Biochemist: The target is the ribosomal subunit interface protein from Formosa.

Target sequence: MELQFEYVNIPKNNYFEYLAEEHLNPLAKKFPIVIEAKVLFKVENTSVNIDNVCLINLKTKESSIVVEAHETSIEQAIHKTSKSLENELQNTYKNN

Starting nanobody, numbered sequentially: QVQLVESGGGMVQPGGSLRLSCAASGFTSSSLLDSWVRRAPGKGPEWVSDIFVREGPTYYADSVKGRFTISRDNAKNTLYLQMNSLKPEDTALYYCVKFYIENGLSRKSWGQGTQVTVSS

Backbone model:
Amino acid sequence: MELQFEYVNIPKNNYFEYLAEEHLNPLAKKFPIVIEAKVLFKVENTSVNIDNVCLINLKTKESSIVVEAHETSIEQAIHKTSKSLENELQNTYKNN
Amino acid sequence: QVQLVESGGGMVQPGGSLRLSCAASGFTSSSLLDSWVRRAPGKGPEWVSDIFVREGPTYYADSVKGRFTISRDNAKNTLYLQMNSLKPEDTALYYCVKFYIENGLSRKSWGQGTQVTVSS
């Protein structure tokens, strides 16, 4: 499936894009209603911590599913958002 | 709880312009993404435009690229769609949709829609 990437306060990173593809492409095969995804990586500096954010807008033929994770690394945020998308897809389209 | 009210629809001639608004009221839920979706007569929903609410990147369907502009006024918590160079095929009921997380689950809220009619 087609993925578009955005970066906020973090430089472009081909490994993050590869990792996101590895998590998301299987979802598109399992759920044919999935069309594309817009993936955003962000680093937020709080007064306490540096926060790593992955935000995904997964588009389907009928709607979108939008998930976000805040983790200690971008890799963990990708994993968590990918898992959240899988759960939402199964809850919404498990008879498909 | 978020309540969404669209406005700004109406009838215009081809080539005309309209600006749609979507006001959110009630307790503010942080949305992650705001969208405009339209439904033409006898057709299913068609995504028009998205904006990542806090981050700013915007996206458009190919059919509206260069003619429509999505924006927000964060102080008023209002979403806009500026529609220029309108065509008869833009005739539809236009909805705003806000996407947010509630109790760890992706949620969305729809407005009631505002009618846009482009008549020749």

All structures and binding outcomes here are computed, not measured.

What is the effect of glutamine in place of the binder's Asp50?

Structural biologist: Strongly negative, by prediction. Asp50 forms a salt bridge with target Lys59 and a hydrogen bond with Asn57. Glutamine leaves no reliable binding arrangement, suggesting that the negative charge matters.

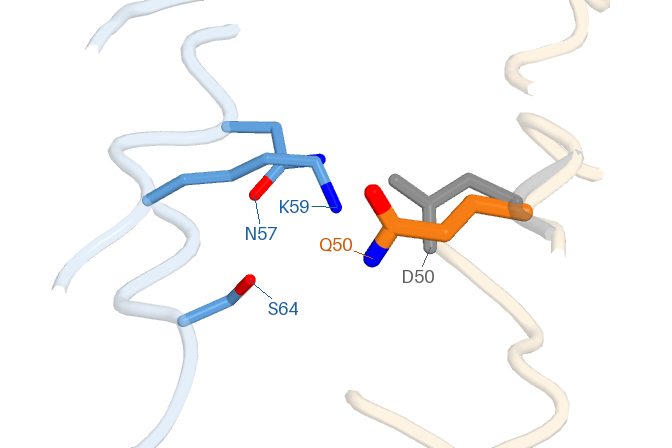
Glutamine (orange) in place of Asp50 (gray), overlaid on the parent pose, with target Asn57, Lys59 and Ser64 in blue. Dashes in these pictures mark polar contacts in a single prediction; the text follows the consensus of the predictions, so the two can differ.

Biochemist: Is binding preserved, improved or reduced with leucine in place of the binder's Glu55?

Structural biologist: Predicted binding is greatly reduced. Glu55 lies against target Val8 and Leu40 and pairs with Lys42. Leucine cannot form that salt bridge, which may be why the binder's placement becomes uncertain.

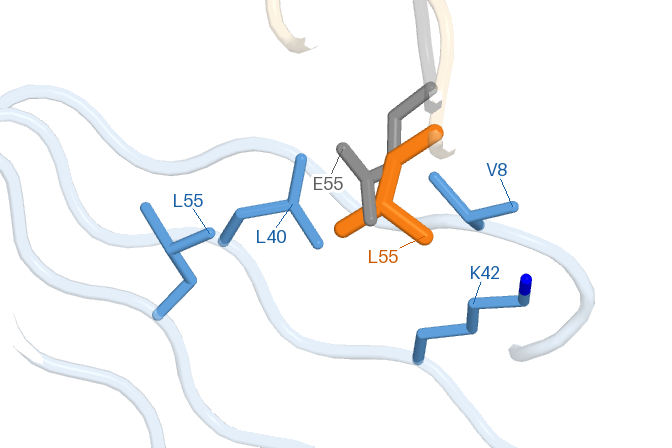
Leucine in place of Glu55, with target Val8, Leu40 and Lys42.

Biochemist: Better, worse or a tie for threonine in place of the binder's Ser106?

Structural biologist: Far worse, with no convincing complex predicted. Ser106 hydrogen-bonds to the backbone of target Val66, while its own backbone bonds to target Glu88. Threonine keeps the hydroxyl, but its extra methyl may not fit.

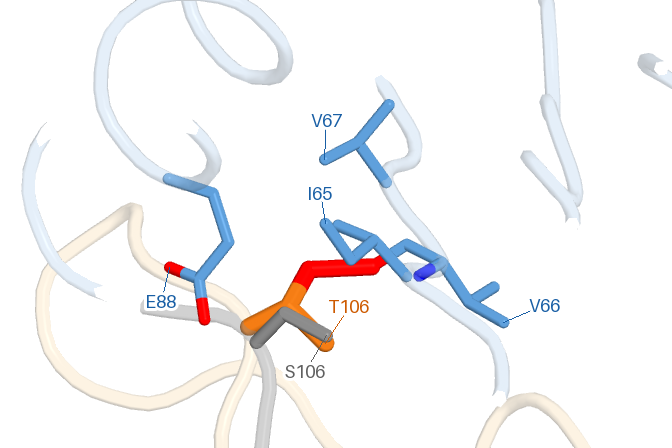
Threonine in place of Ser106, with target Val66 and Glu88.

Biochemist: Does the mutant with glycine in place of Ser106 bind more strongly?

Structural biologist: No, it is predicted to bind much more weakly, without a settled position. Glycine removes the hydroxyl that reaches target Val66 and may loosen the loop.

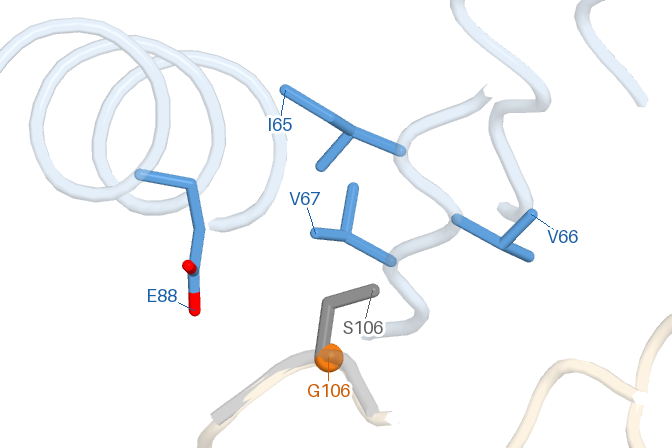
Glycine in place of Ser106, overlaid on the parent pose near target Val66 and Glu88.

Biochemist: Would alanine in place of the binder's Leu33 be worth keeping?

Structural biologist: No, modelled binding declines steeply. Leu33 rests against target Asn57 and Val66. Alanine is probably too short to cover them, and no dependable arrangement emerges.

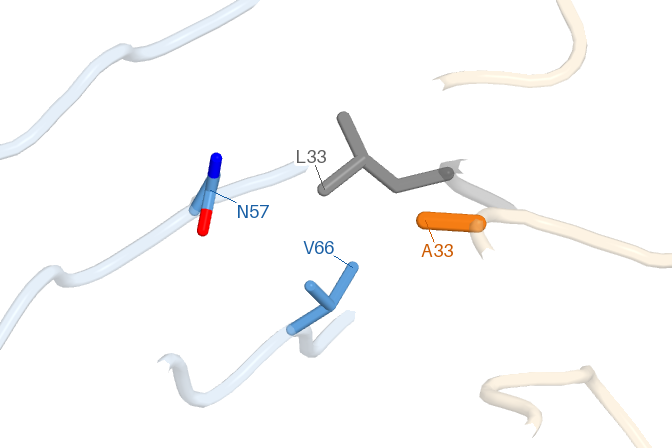
Alanine in place of Leu33, with target Asn57 and Val66.

Biochemist: What is the effect of arginine in place of the binder's Tyr59?

Structural biologist: Very negative, leaving the predicted complex in doubt. Tyr59 hydrogen-bonds to target Glu6 and leans on Lys38. Arginine could in principle pair with the glutamate, but it loses the ring and may repel the lysine.

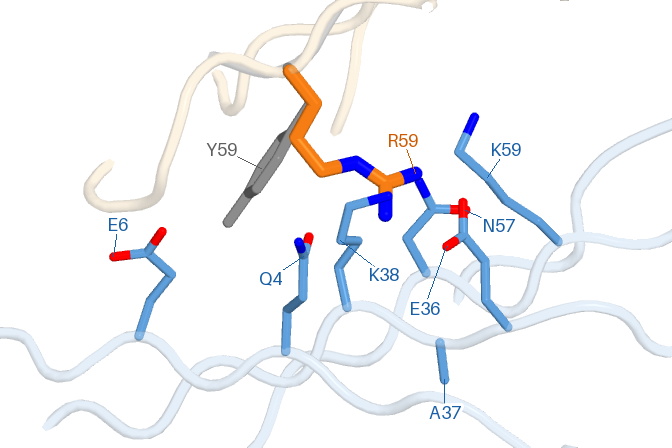
Arginine in place of Tyr59, overlaid on the parent pose near target Glu6 and Lys38.

Biochemist: How does binding fare with tyrosine in place of the binder's Leu32?

Structural biologist: It is predicted to be sharply reduced. Leu32 fits against target Leu55, Val66 and Glu68. The mutant cannot be placed reliably, perhaps because the larger ring crowds this patch.

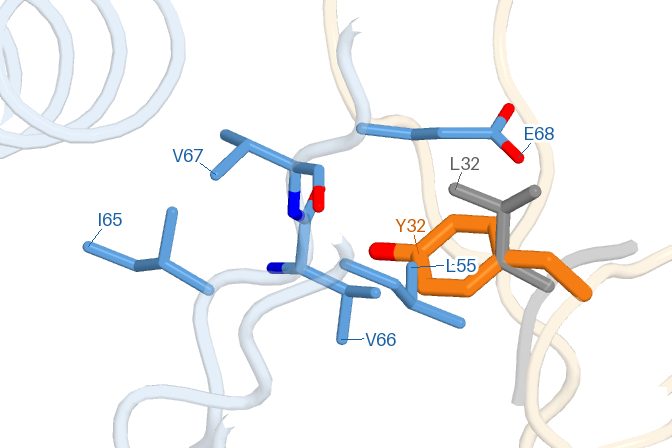
Tyrosine in place of Leu32, overlaid on the parent pose near target Leu55, Val66 and Glu68.

Biochemist: Better, worse or a tie for aspartate in place of the binder's Leu105?

Structural biologist: Far worse, computationally. Leu105 only grazes target Glu88. Aspartate would bring two negative charges together, which could explain why no clear binding mode appears.

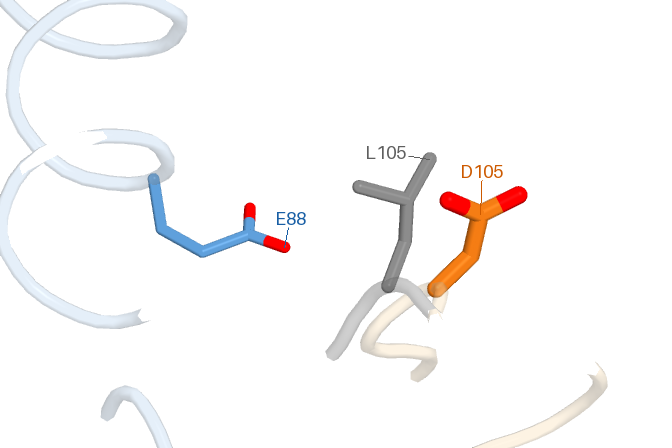
Aspartate in place of Leu105, overlaid on the parent pose near target Glu88.

Biochemist: Does serine in place of the binder's Asp50 strengthen binding?

Structural biologist: No, expected binding is much weaker, and its geometry uncertain. Serine can hydrogen-bond, but it may fall short of target Asn57 and has no charge to offer Lys59.

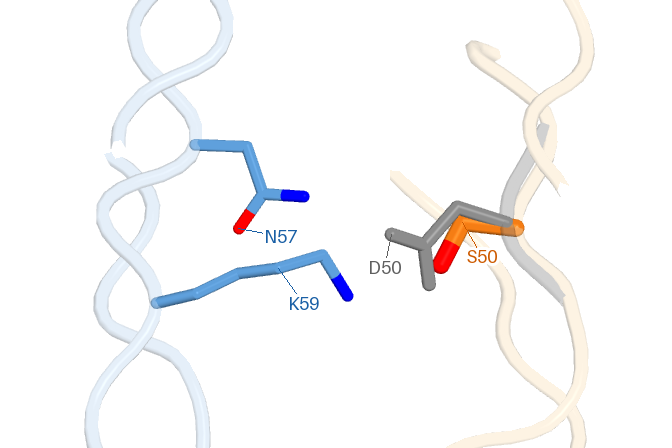
Serine in place of Asp50, overlaid on the parent pose near target Asn57 and Lys59.

Biochemist: Is leucine in place of the binder's Phe52 a change to keep?

Structural biologist: No, predicted binding falls heavily. The ring spans target Lys38, Leu40, Leu55 and Asn57. Leucine yields no trustworthy complex, so a hydrophobic side chain alone seems insufficient.

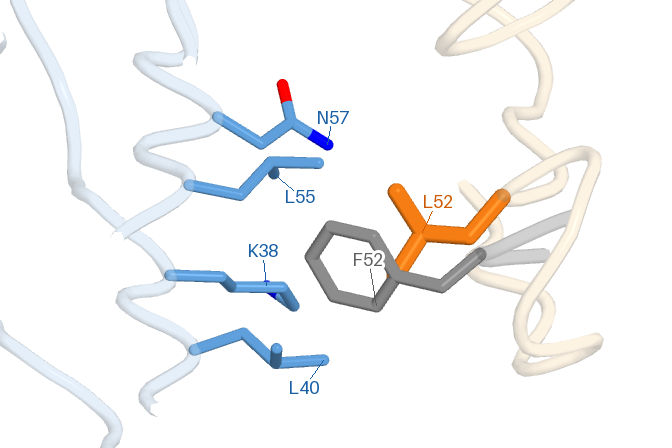
Leucine in place of Phe52, with target Lys38, Leu40, Leu55 and Asn57.

Biochemist: What is the effect of arginine in place of the binder's Leu105?

Structural biologist: Strongly positive, by prediction. Where leucine hardly reaches target Glu88, arginine forms a salt bridge with it and also contacts Asn91. Given the aspartate result, complementary charge is the likely reason. This mutant becomes the parent sequence.

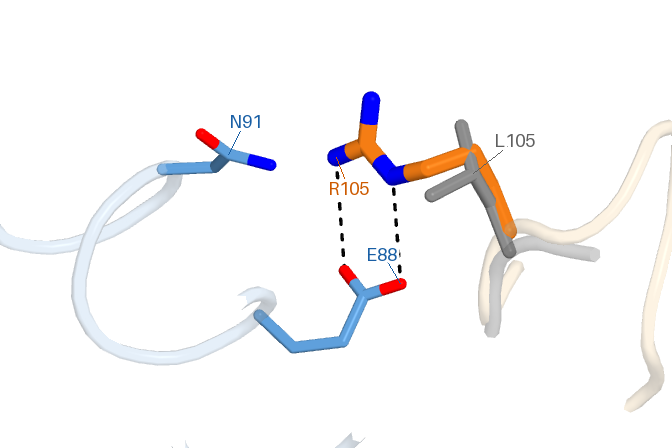
Arginine in place of Leu105, with target Glu88 and Asn91.

Biochemist: Is binding preserved, improved or reduced with isoleucine in place of the binder's Pro57?

Structural biologist: Improved, in the prediction. Proline touches target Glu6 and Leu40, whereas isoleucine touches only Glu6. Binder Phe52 also loses contact with target Lys38, and binder Glu55 with target Val8, so the contacts don't explain the gain. Ile57 joins Arg105 in the parent sequence.

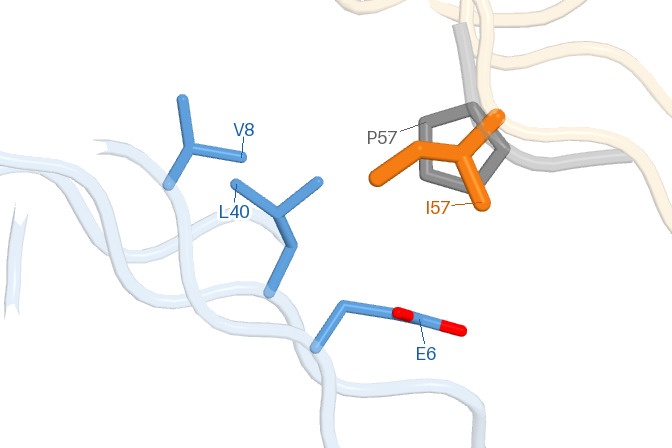
Isoleucine in place of Pro57, with target Glu6, Val8 and Leu40.

Biochemist: Better, worse or a tie for threonine in place of the binder's Arg105?

Structural biologist: Worse, as modelled. Short, neutral threonine merely brushes target Glu88, and binder Ser106 no longer nestles against that residue. Losing the salt bridge is the probable cost, and Arg105 stays.

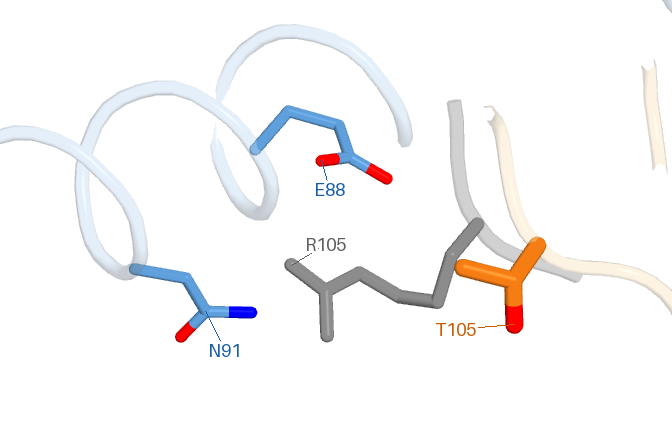
Threonine in place of Arg105, with target Glu88 and Asn91.

Biochemist: In this parent sequence, does tyrosine in place of Leu32 strengthen binding?

Structural biologist: No, predicted binding is again much weaker. Leucine's fit against target Leu55, Val66 and Glu68 gives way to an uncertain placement. The changes elsewhere apparently make the bulky ring no easier to accommodate.

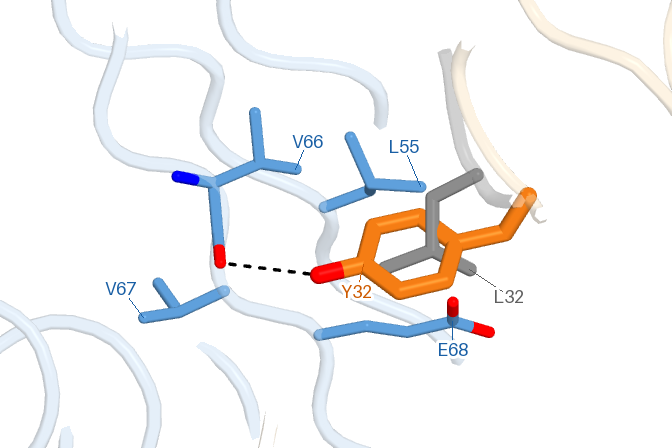
Tyrosine in place of Leu32, with target Leu55, Val66 and Glu68.

Biochemist: Would tyrosine in place of the binder's Asp50 be worth keeping?

Structural biologist: No, computed binding declines sharply. The binder sits differently, with tyrosine against target Leu55 and aspartate's bonds to Asn57 and Lys59 gone. Three neutral replacements of different sizes all do poorly, which points to charge.

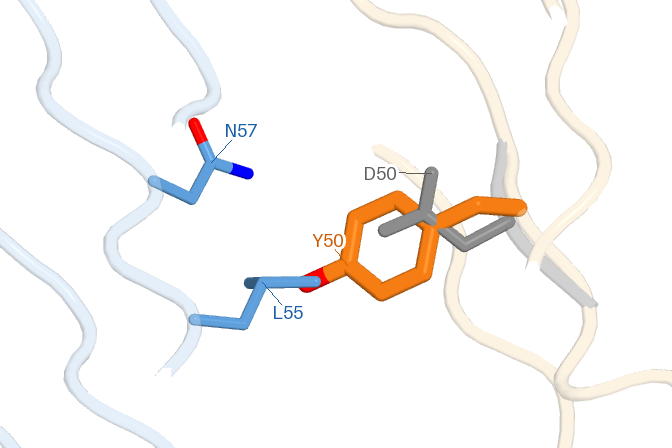
Tyrosine in place of Asp50, with the parent binder overlaid on the new pose near target Leu55 and Asn57.

Biochemist: What is the effect of tryptophan in place of the binder's Phe52?

Structural biologist: Positive, by prediction. Tryptophan retains contact with target Leu40, Leu55 and Asn57 and extends to Ile56 and Val66. That wider coverage seems to outweigh a lost hydrogen bond between binder Tyr59 and target Glu6. Trp52 enters the parent sequence.

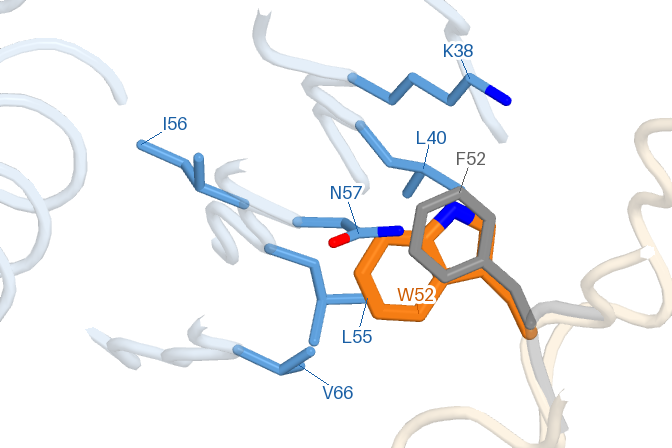
Tryptophan in place of Phe52, with target Leu40, Leu55, Ile56, Asn57 and Val66.

Biochemist: How does binding fare with aspartate in place of the binder's Trp52?

Structural biologist: It is predicted to be greatly reduced, with no well-defined complex. A small, charged side chain replaces the ring covering target Leu40, Leu55 and Val66, probably a poor match for that hydrophobic surface. Trp52 stays.

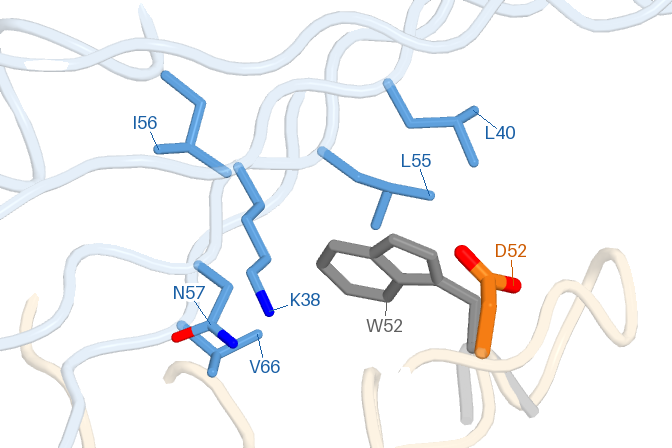
Aspartate in place of Trp52, overlaid on the parent pose near target Leu40, Leu55 and Val66.

Biochemist: Which design is best overall?

Structural biologist: The one carrying Trp52, Ile57 and Arg105. It has a confidently modelled interface and is predicted to bind far better than the starting nanobody.

Its sequence is: QVQLVESGGGMVQPGGSLRLSCAASGFTSSSLLDSWVRRAPGKGPEWVSDIWVREGITYYADSVKGRFTISRDNAKNTLYLQMNSLKPEDTALYYCVKFYIENGRSRKSWGQGTQVTVSS

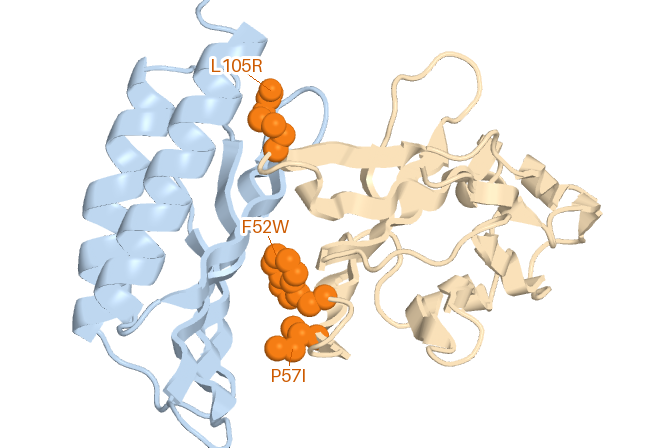
The final complex, with the target pale blue, the binder pale orange and the changed side chains as orange spheres.

Biochemist: What does this target want from a binder?

Structural biologist: The predictions favor hydrophobic cover for the target's strands around Leu40, Leu55 and Val66, supplied by a large aromatic at binder position 52 and leucines at 32 and 33. They also favor matched charges: binder Asp50 with target Lys59 and, in the final model, Lys38; binder Glu55 with target Lys42; and binder Arg105 with Glu88 on the target's helix. Elsewhere on the binder, they prefer serine at 106 for hydrogen bonding, tyrosine at 59 and, for unclear reasons, isoleucine at 57.

They argue against neutralizing binder positions 50 or 55, shrinking 33 or 52, and placing tyrosine at 32, arginine at 59 or an acid at 105. At 106, even threonine or glycine is predicted to cost heavily.